Editing a nanobody against a DUF4254 protein

The target was a DUF4254 domain-containing protein from Saccharopolyspora, or possibly one domain of it: MSWTDHYQRQAAIRTVLDDAHRDPASALTTVPTPFTDRAQLLRALHYKWSQVLTGHLEAAVADSASTEDGHVQAVTAAHQRAAATCPALRALLDHHRDDPALRECLQREQQLLALTAGLAEPDEPTPEITRVGSALQQLLRSGRPEPERPRTRPFGQLRKLIPSR

The starting nanobody, numbered sequentially along the chain: EVQLVESGGGLVQAGGFLRLSCELRGSIFLLSYIAWFRQAPGKEREFVAGMSLGPDYAEFVKGRFTISRDNAKSTVYLQMSSLKPEDTAIYFCARKRGYYPSISPSDYDYWGRGTQVTVSS

All structures and changes in binding described here came from computation, not from experiment.

The first mutant combined three CDR3 edits: K to Y at position 96, R to E at position 97 and Y to K at position 100. It was predicted to destabilize the complex severely and was dropped. Binder R97 had formed a salt bridge with target E58, and binder Y100 had lain against target H46, Y47, S50 and C105. A glutamate near E58 could be repelled, but the mutant had no reliable modelled pose, and no single edit could be blamed.

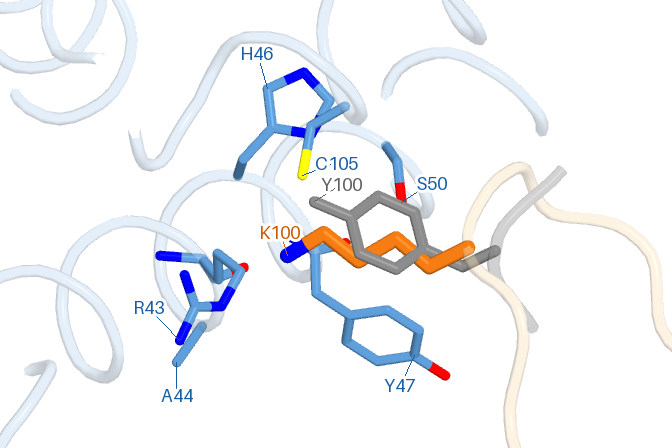
Y to K at position 100, overlaid on the earlier pose near target H46, Y47, S50 and C105, with the old side chain gray, the new one orange and target residues blue. Dashes in these pictures mark polar contacts in a single prediction; the text goes by what most predictions agree on, which may be fewer bonds.

Changing S to E at position 106, in CDR3, was computed to be roughly neutral. Neither side chain made lasting contact with the target, so the new charge had no evident partner. The starting nanobody remained the working design.

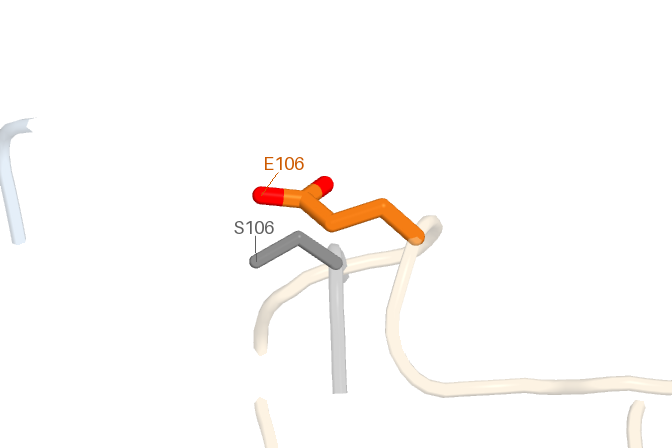
S to E at position 106, with no target residue near enough to be drawn.

The edit S to N at position 52, in CDR2, was expected to enhance affinity and entered the working design. The serine had grazed target R108, whereas the asparagine grazed target L112, and binder Y99 lost a backbone hydrogen bond to R108. These small shifts did not explain the gain.

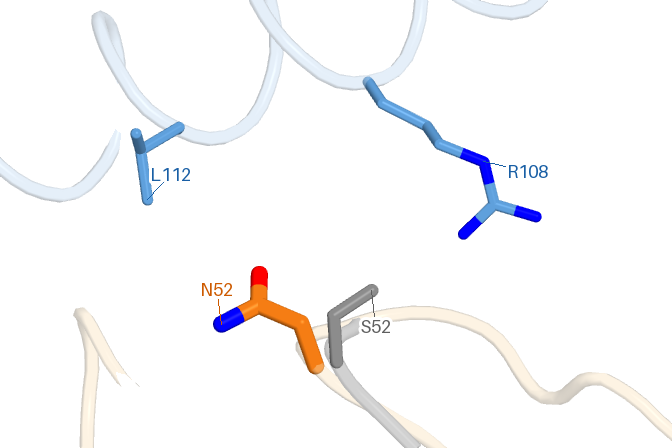
S to N at position 52, beside target R108 and L112.

Next came G to Y at position 26 and Y to R at position 33, both in CDR1, with Y to R at position 99 in CDR3. This mutant was expected to be a far weaker binder and was discarded. No dependable pose emerged. Binder G26 had made no lasting contact and Y33 had only brushed target R108, but Y99 had nestled among target H46, S50, R108, E109 and L112, hydrogen bonding to E109. Its loss was the likeliest cause, though this mutant could not establish that.

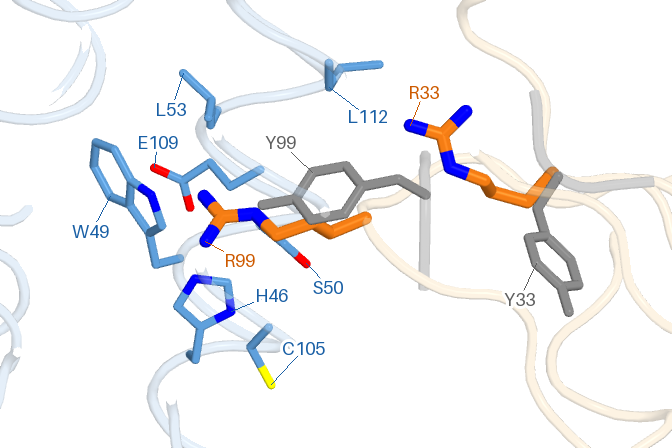
Y to R at positions 99 and 33, overlaid on the earlier pose near target H46, S50, E109 and L112.

Replacing R with L at position 97 was predicted to leave stability about the same, and the edit was not kept. The leucine gave up the salt bridge to target E58 but still rested against target T54 and E58. The arginine's charge therefore seemed dispensable, perhaps because binder R95 already paired with E58.

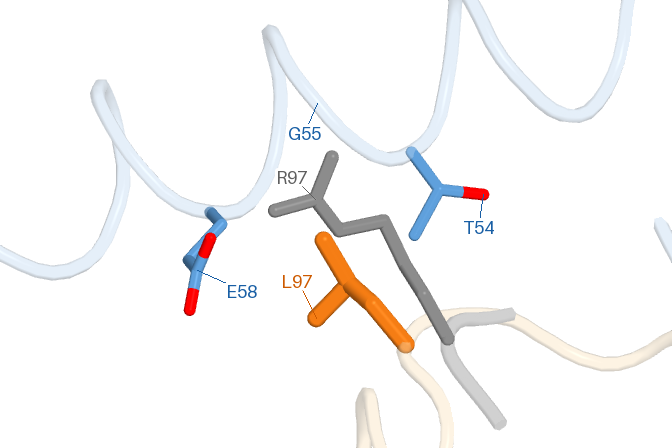
R to L at position 97, beside target T54, G55 and E58.

A lone edit, Y to K at position 99, was computed to be highly unfavorable and was rejected. The mutant could not be placed on the target with confidence. Lysine could in principle pair with target E109, but its flexible chain probably could not replace a broad ring, and its charge would lie near target R108.

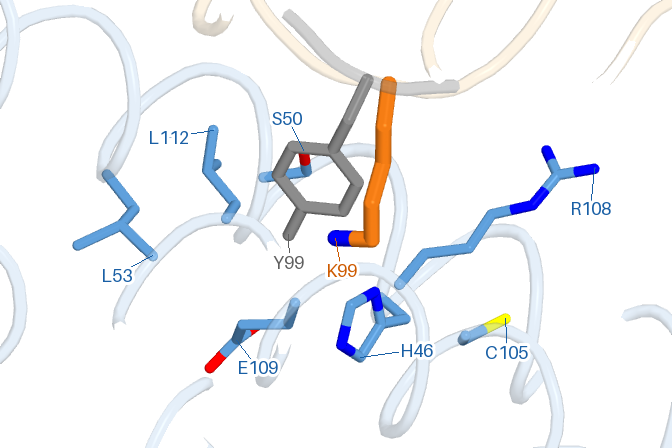
Y to K at position 99, among target H46, S50, R108, E109 and L112.

Made alone, G to Y at position 26 was expected to have little effect on affinity and was left out. Where glycine had made no lasting contact, tyrosine just reached S164 and R165 at the target's C terminus, while binder R97 slipped off target T54. This pointed to the arginines at positions 33 and 99 as the trouble in the earlier combination.

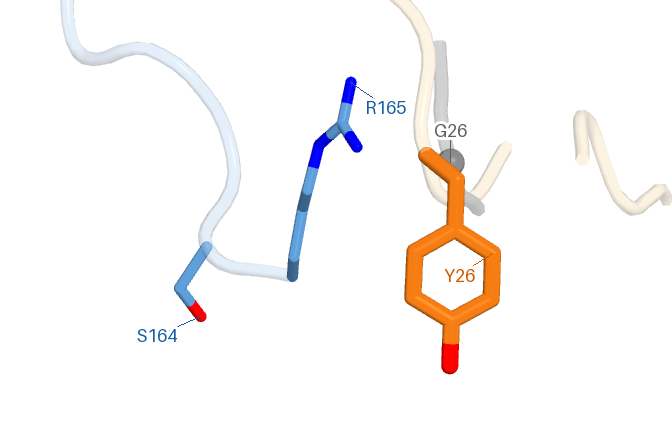
G to Y at position 26, near target S164 and R165.

With Y to H at position 99, the complex was predicted to be greatly destabilized, and the tyrosine stayed. Histidine still touched target R108, E109 and L112, but lost the contacts with target H46 and S50 and the hydrogen bond to E109. An aromatic ring alone was apparently insufficient: the site seemed to need tyrosine's size and the reach of its hydroxyl.

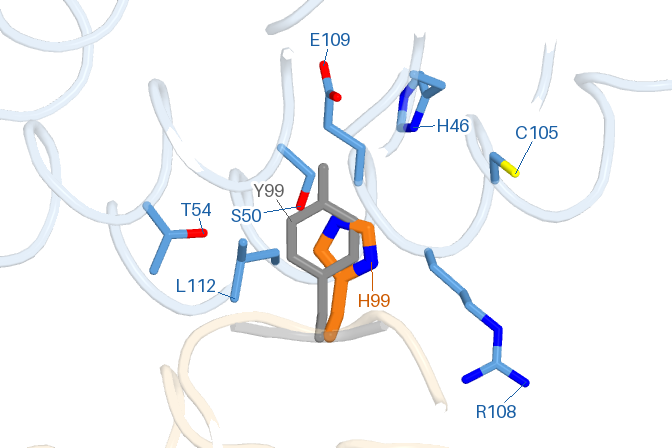
Y to H at position 99, among target H46, S50, R108, E109 and L112.

The CDR1 edit F to Y at position 29 was expected to reduce affinity and was set aside. Neither ring engaged the target consistently, although binder P101 lost its contact with target R108. The added hydroxyl might have disturbed the nanobody's own packing, but the contacts gave no clear reason.

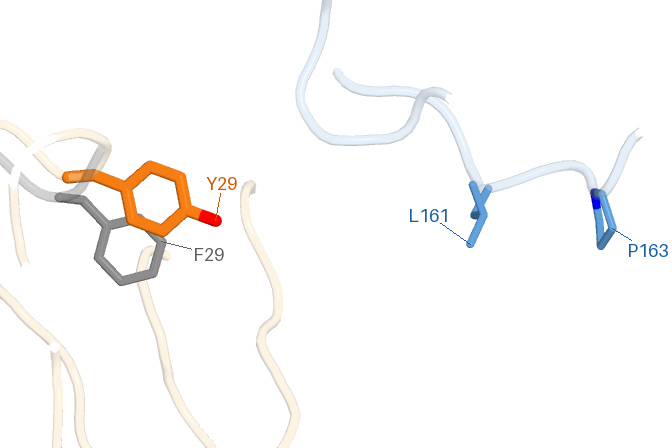
F to Y at position 29, near target L161 and P163.

Exchanging S for T at position 27, also in CDR1, was computed to be neither favorable nor unfavorable, so the working design stood. Threonine skimmed target E58, which serine had not steadily touched, and binder R97 gained contact with target G55. Binder P101 again left target R108, suggesting that this loss alone need not be costly.

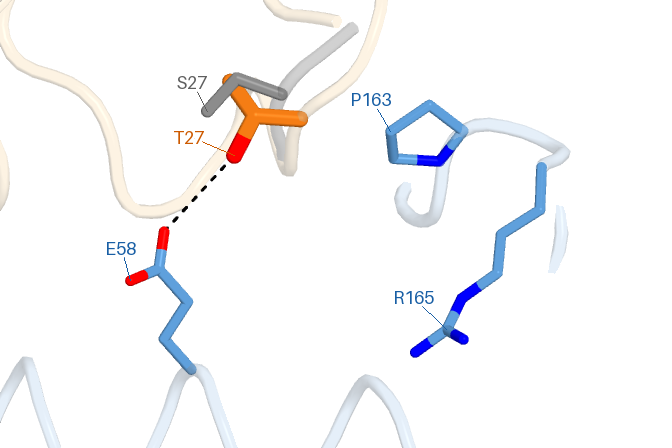
S to T at position 27, near target E58, P163 and R165.

The mutant with D to S at position 56, in CDR2, was expected to be a weaker binder and was not retained. The aspartate had formed a salt bridge with target R108, despite lying near the like charge of target E104, and serine engaged neither. Binder S27 gained a hydrogen bond to target E58, while binder Y100 and P101 lost contact with target C105 and R108, respectively. The salt bridge was probably worth more than the nearby repulsion cost.

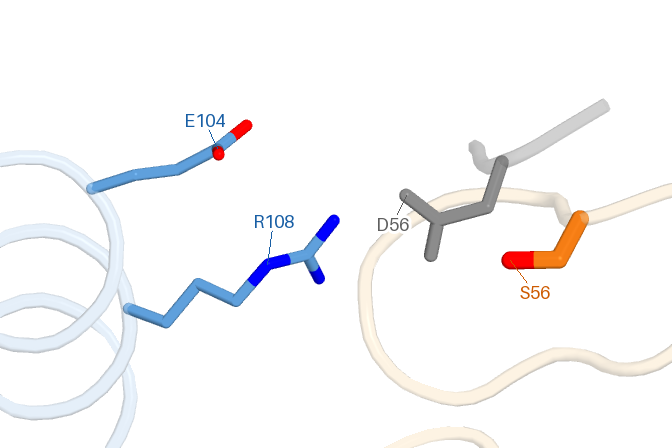
D to S at position 56, beside target E104 and R108.

Changing Y to G at position 100 was predicted to stabilize the complex, and the working design took up the edit. The tyrosine had hydrogen bonded to target H46 and the backbone of target Y47, and had also touched target S50 and C105; glycine merely brushed Y47. However, binder K96 now lay against Y47 and hydrogen bonded to it, and the backbone of binder R97 bonded to target Q51. Removing the ring may have let CDR3 settle better, a reminder that a residue with many contacts can still be replaceable.

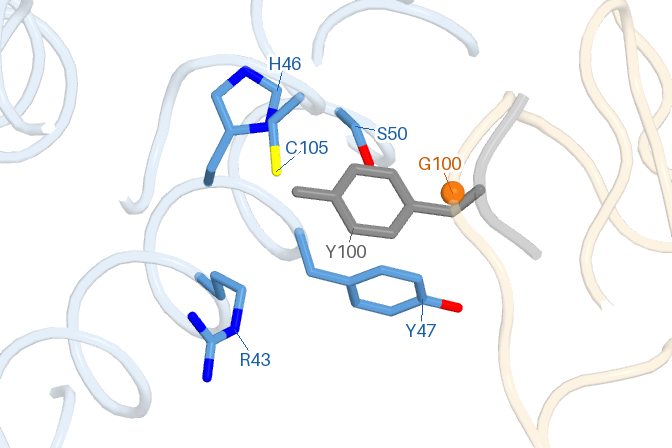
Y to G at position 100, near target H46, Y47, S50 and C105.

Another mutant joined L to W at position 30, D to F at position 56 and G to V at position 98. It was computed to be strongly unfavorable and went no further. Binder L30 had sat against target L115 and T116, D56 had paired with target R108, and G98 had lain close to target Q51 and T54. Crowding and the lost salt bridge were both plausible causes, but the edits were not separated and no trustworthy pose was found.

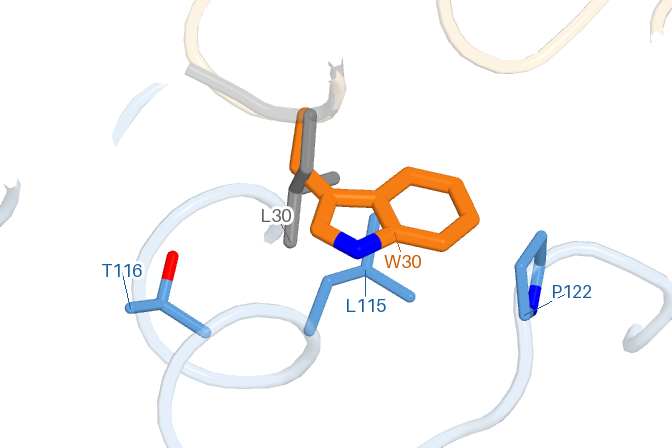
L to W at position 30, near target L115, T116 and P122.

The edit S to E at position 106, now made with N52 and G100 in the binder, was expected to enhance affinity and was carried forward. Unlike the serine, the glutamate lay against target W3 and H6. Binder L30 and L53 gained contact with target L112, and the backbone of binder G98 hydrogen bonded to target T54, while binder K96 left target Y47 and framework N71 left target P122. Since the same edit had earlier been neutral, its benefit probably depended on the surrounding residues and a shifted pose.

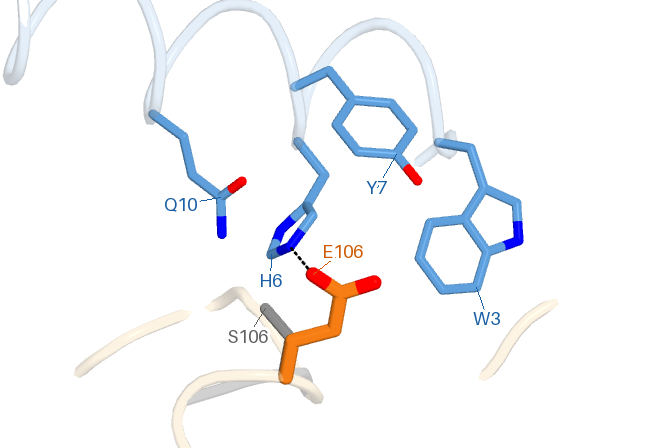
S to E at position 106, with the old binder overlaid on the new pose near target W3, H6, Y7 and Q10.

A mutant carrying G to N at position 54, K to G at position 96 and R to L at position 97 was expected to be a stronger binder and became the working design. Binder N54 pressed against target R108, which glycine had only grazed, and G96 gave up a faint contact with target Q51. Binder L97 traded the salt bridge with target E58 for a seat on target Q51, T54 and G55. Binder S102 and D107 also met target Y47, although G98 and Y99 lost hydrogen bonds. Leucine alone had been neutral in an earlier design, so the credit belonged to the combination.

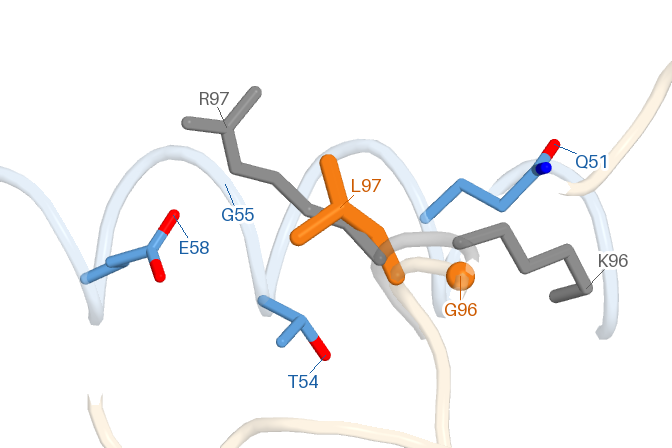
R to L at position 97 and K to G at position 96, near target Q51, T54, G55 and E58.

Substituting R for S at position 102, in CDR3, was predicted to destabilize the complex, and the serine was kept. It had sat against target Y47, whereas arginine touched target Q51. Binder D107, I103 and L31 lost contact with target Y47, M1 and T54, respectively. Binder P101 reached Y47 and G98 regained its backbone bond to T54, but the long side chain seemed to have unsettled the loop overall.

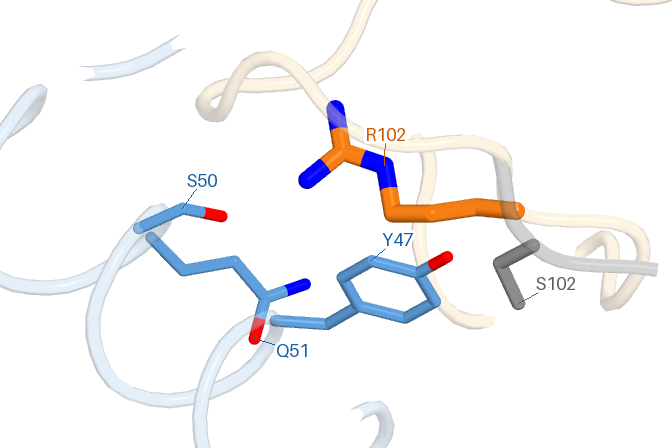
S to R at position 102, beside target Y47, S50 and Q51.

The reversal E to S at position 106 was expected to leave affinity essentially unchanged, and the working design kept glutamate. Serine lost the contact with target W3 but stayed against target H6 and hydrogen bonded to it. With the loop in this position, a negative charge appeared unnecessary.

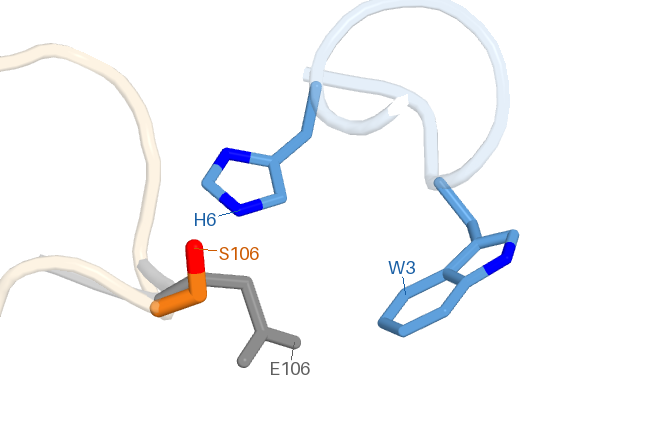
E to S at position 106, beside target W3 and H6.

Together, P to L at position 55, L to I at position 97 and E to Y at position 106 were computed to be about neutral and were not adopted. Binder L55 lost proline's slight contact with target R108, and I97 kept target Q51 but lost T54 and G55. Binder Y106 spread over target S2, W3 and H6 and hydrogen bonded to the backbone of W3. Elsewhere, binder L30, E44 and L53 found new contacts, while S27 and L31 lost some. Gains and losses may have cancelled.

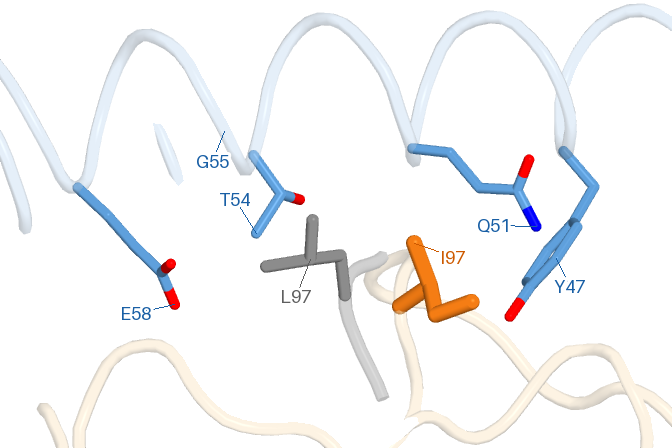
L to I at position 97, near target Q51, T54, G55 and E58.

The best design overall carried N52, N54, G96, L97, G100 and E106. It had a confidently modelled interface and was expected to be a far stronger binder than the starting nanobody.

Its sequence was: EVQLVESGGGLVQAGGFLRLSCELRGSIFLLSYIAWFRQAPGKEREFVAGMNLNPDYAEFVKGRFTISRDNAKSTVYLQMSSLKPEDTAIYFCARGLGYGPSISPEDYDYWGRGTQVTVSS

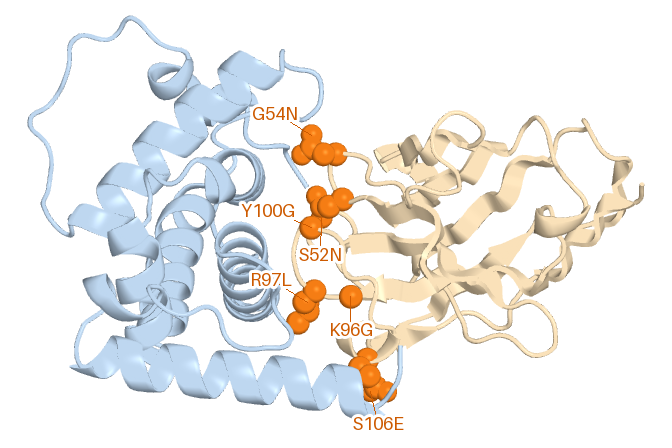
The whole final complex, with the target pale blue, the binder pale orange and side chains that differ from the start as orange spheres.

Above all, the predictions favored tyrosine at binder position 99, set among target H46, S50, R108, E109 and L112 and hydrogen bonded to E109. They also favored aspartate at position 56, paired with target R108. The best model further rested on hydrophobic binder residues I28, L30, L31 and L53, which covered a patch including target L57, V61, L112 and L115, and on binder R95 pairing with target E58, though none of these was edited alone.

In CDR3, the predictions favored glycine over tyrosine at position 100 and a small serine at 102 against target Y47. Position 97 accepted arginine or leucine, and position 106 accepted glutamate or serine beside target H6. Asparagine at 52 was favored for unclear reasons, and N54, G96 and L97 were supported only as a group. The predictions argued against lysine or histidine at 99, removing the charge at 56, arginine at 102 and tyrosine at 29.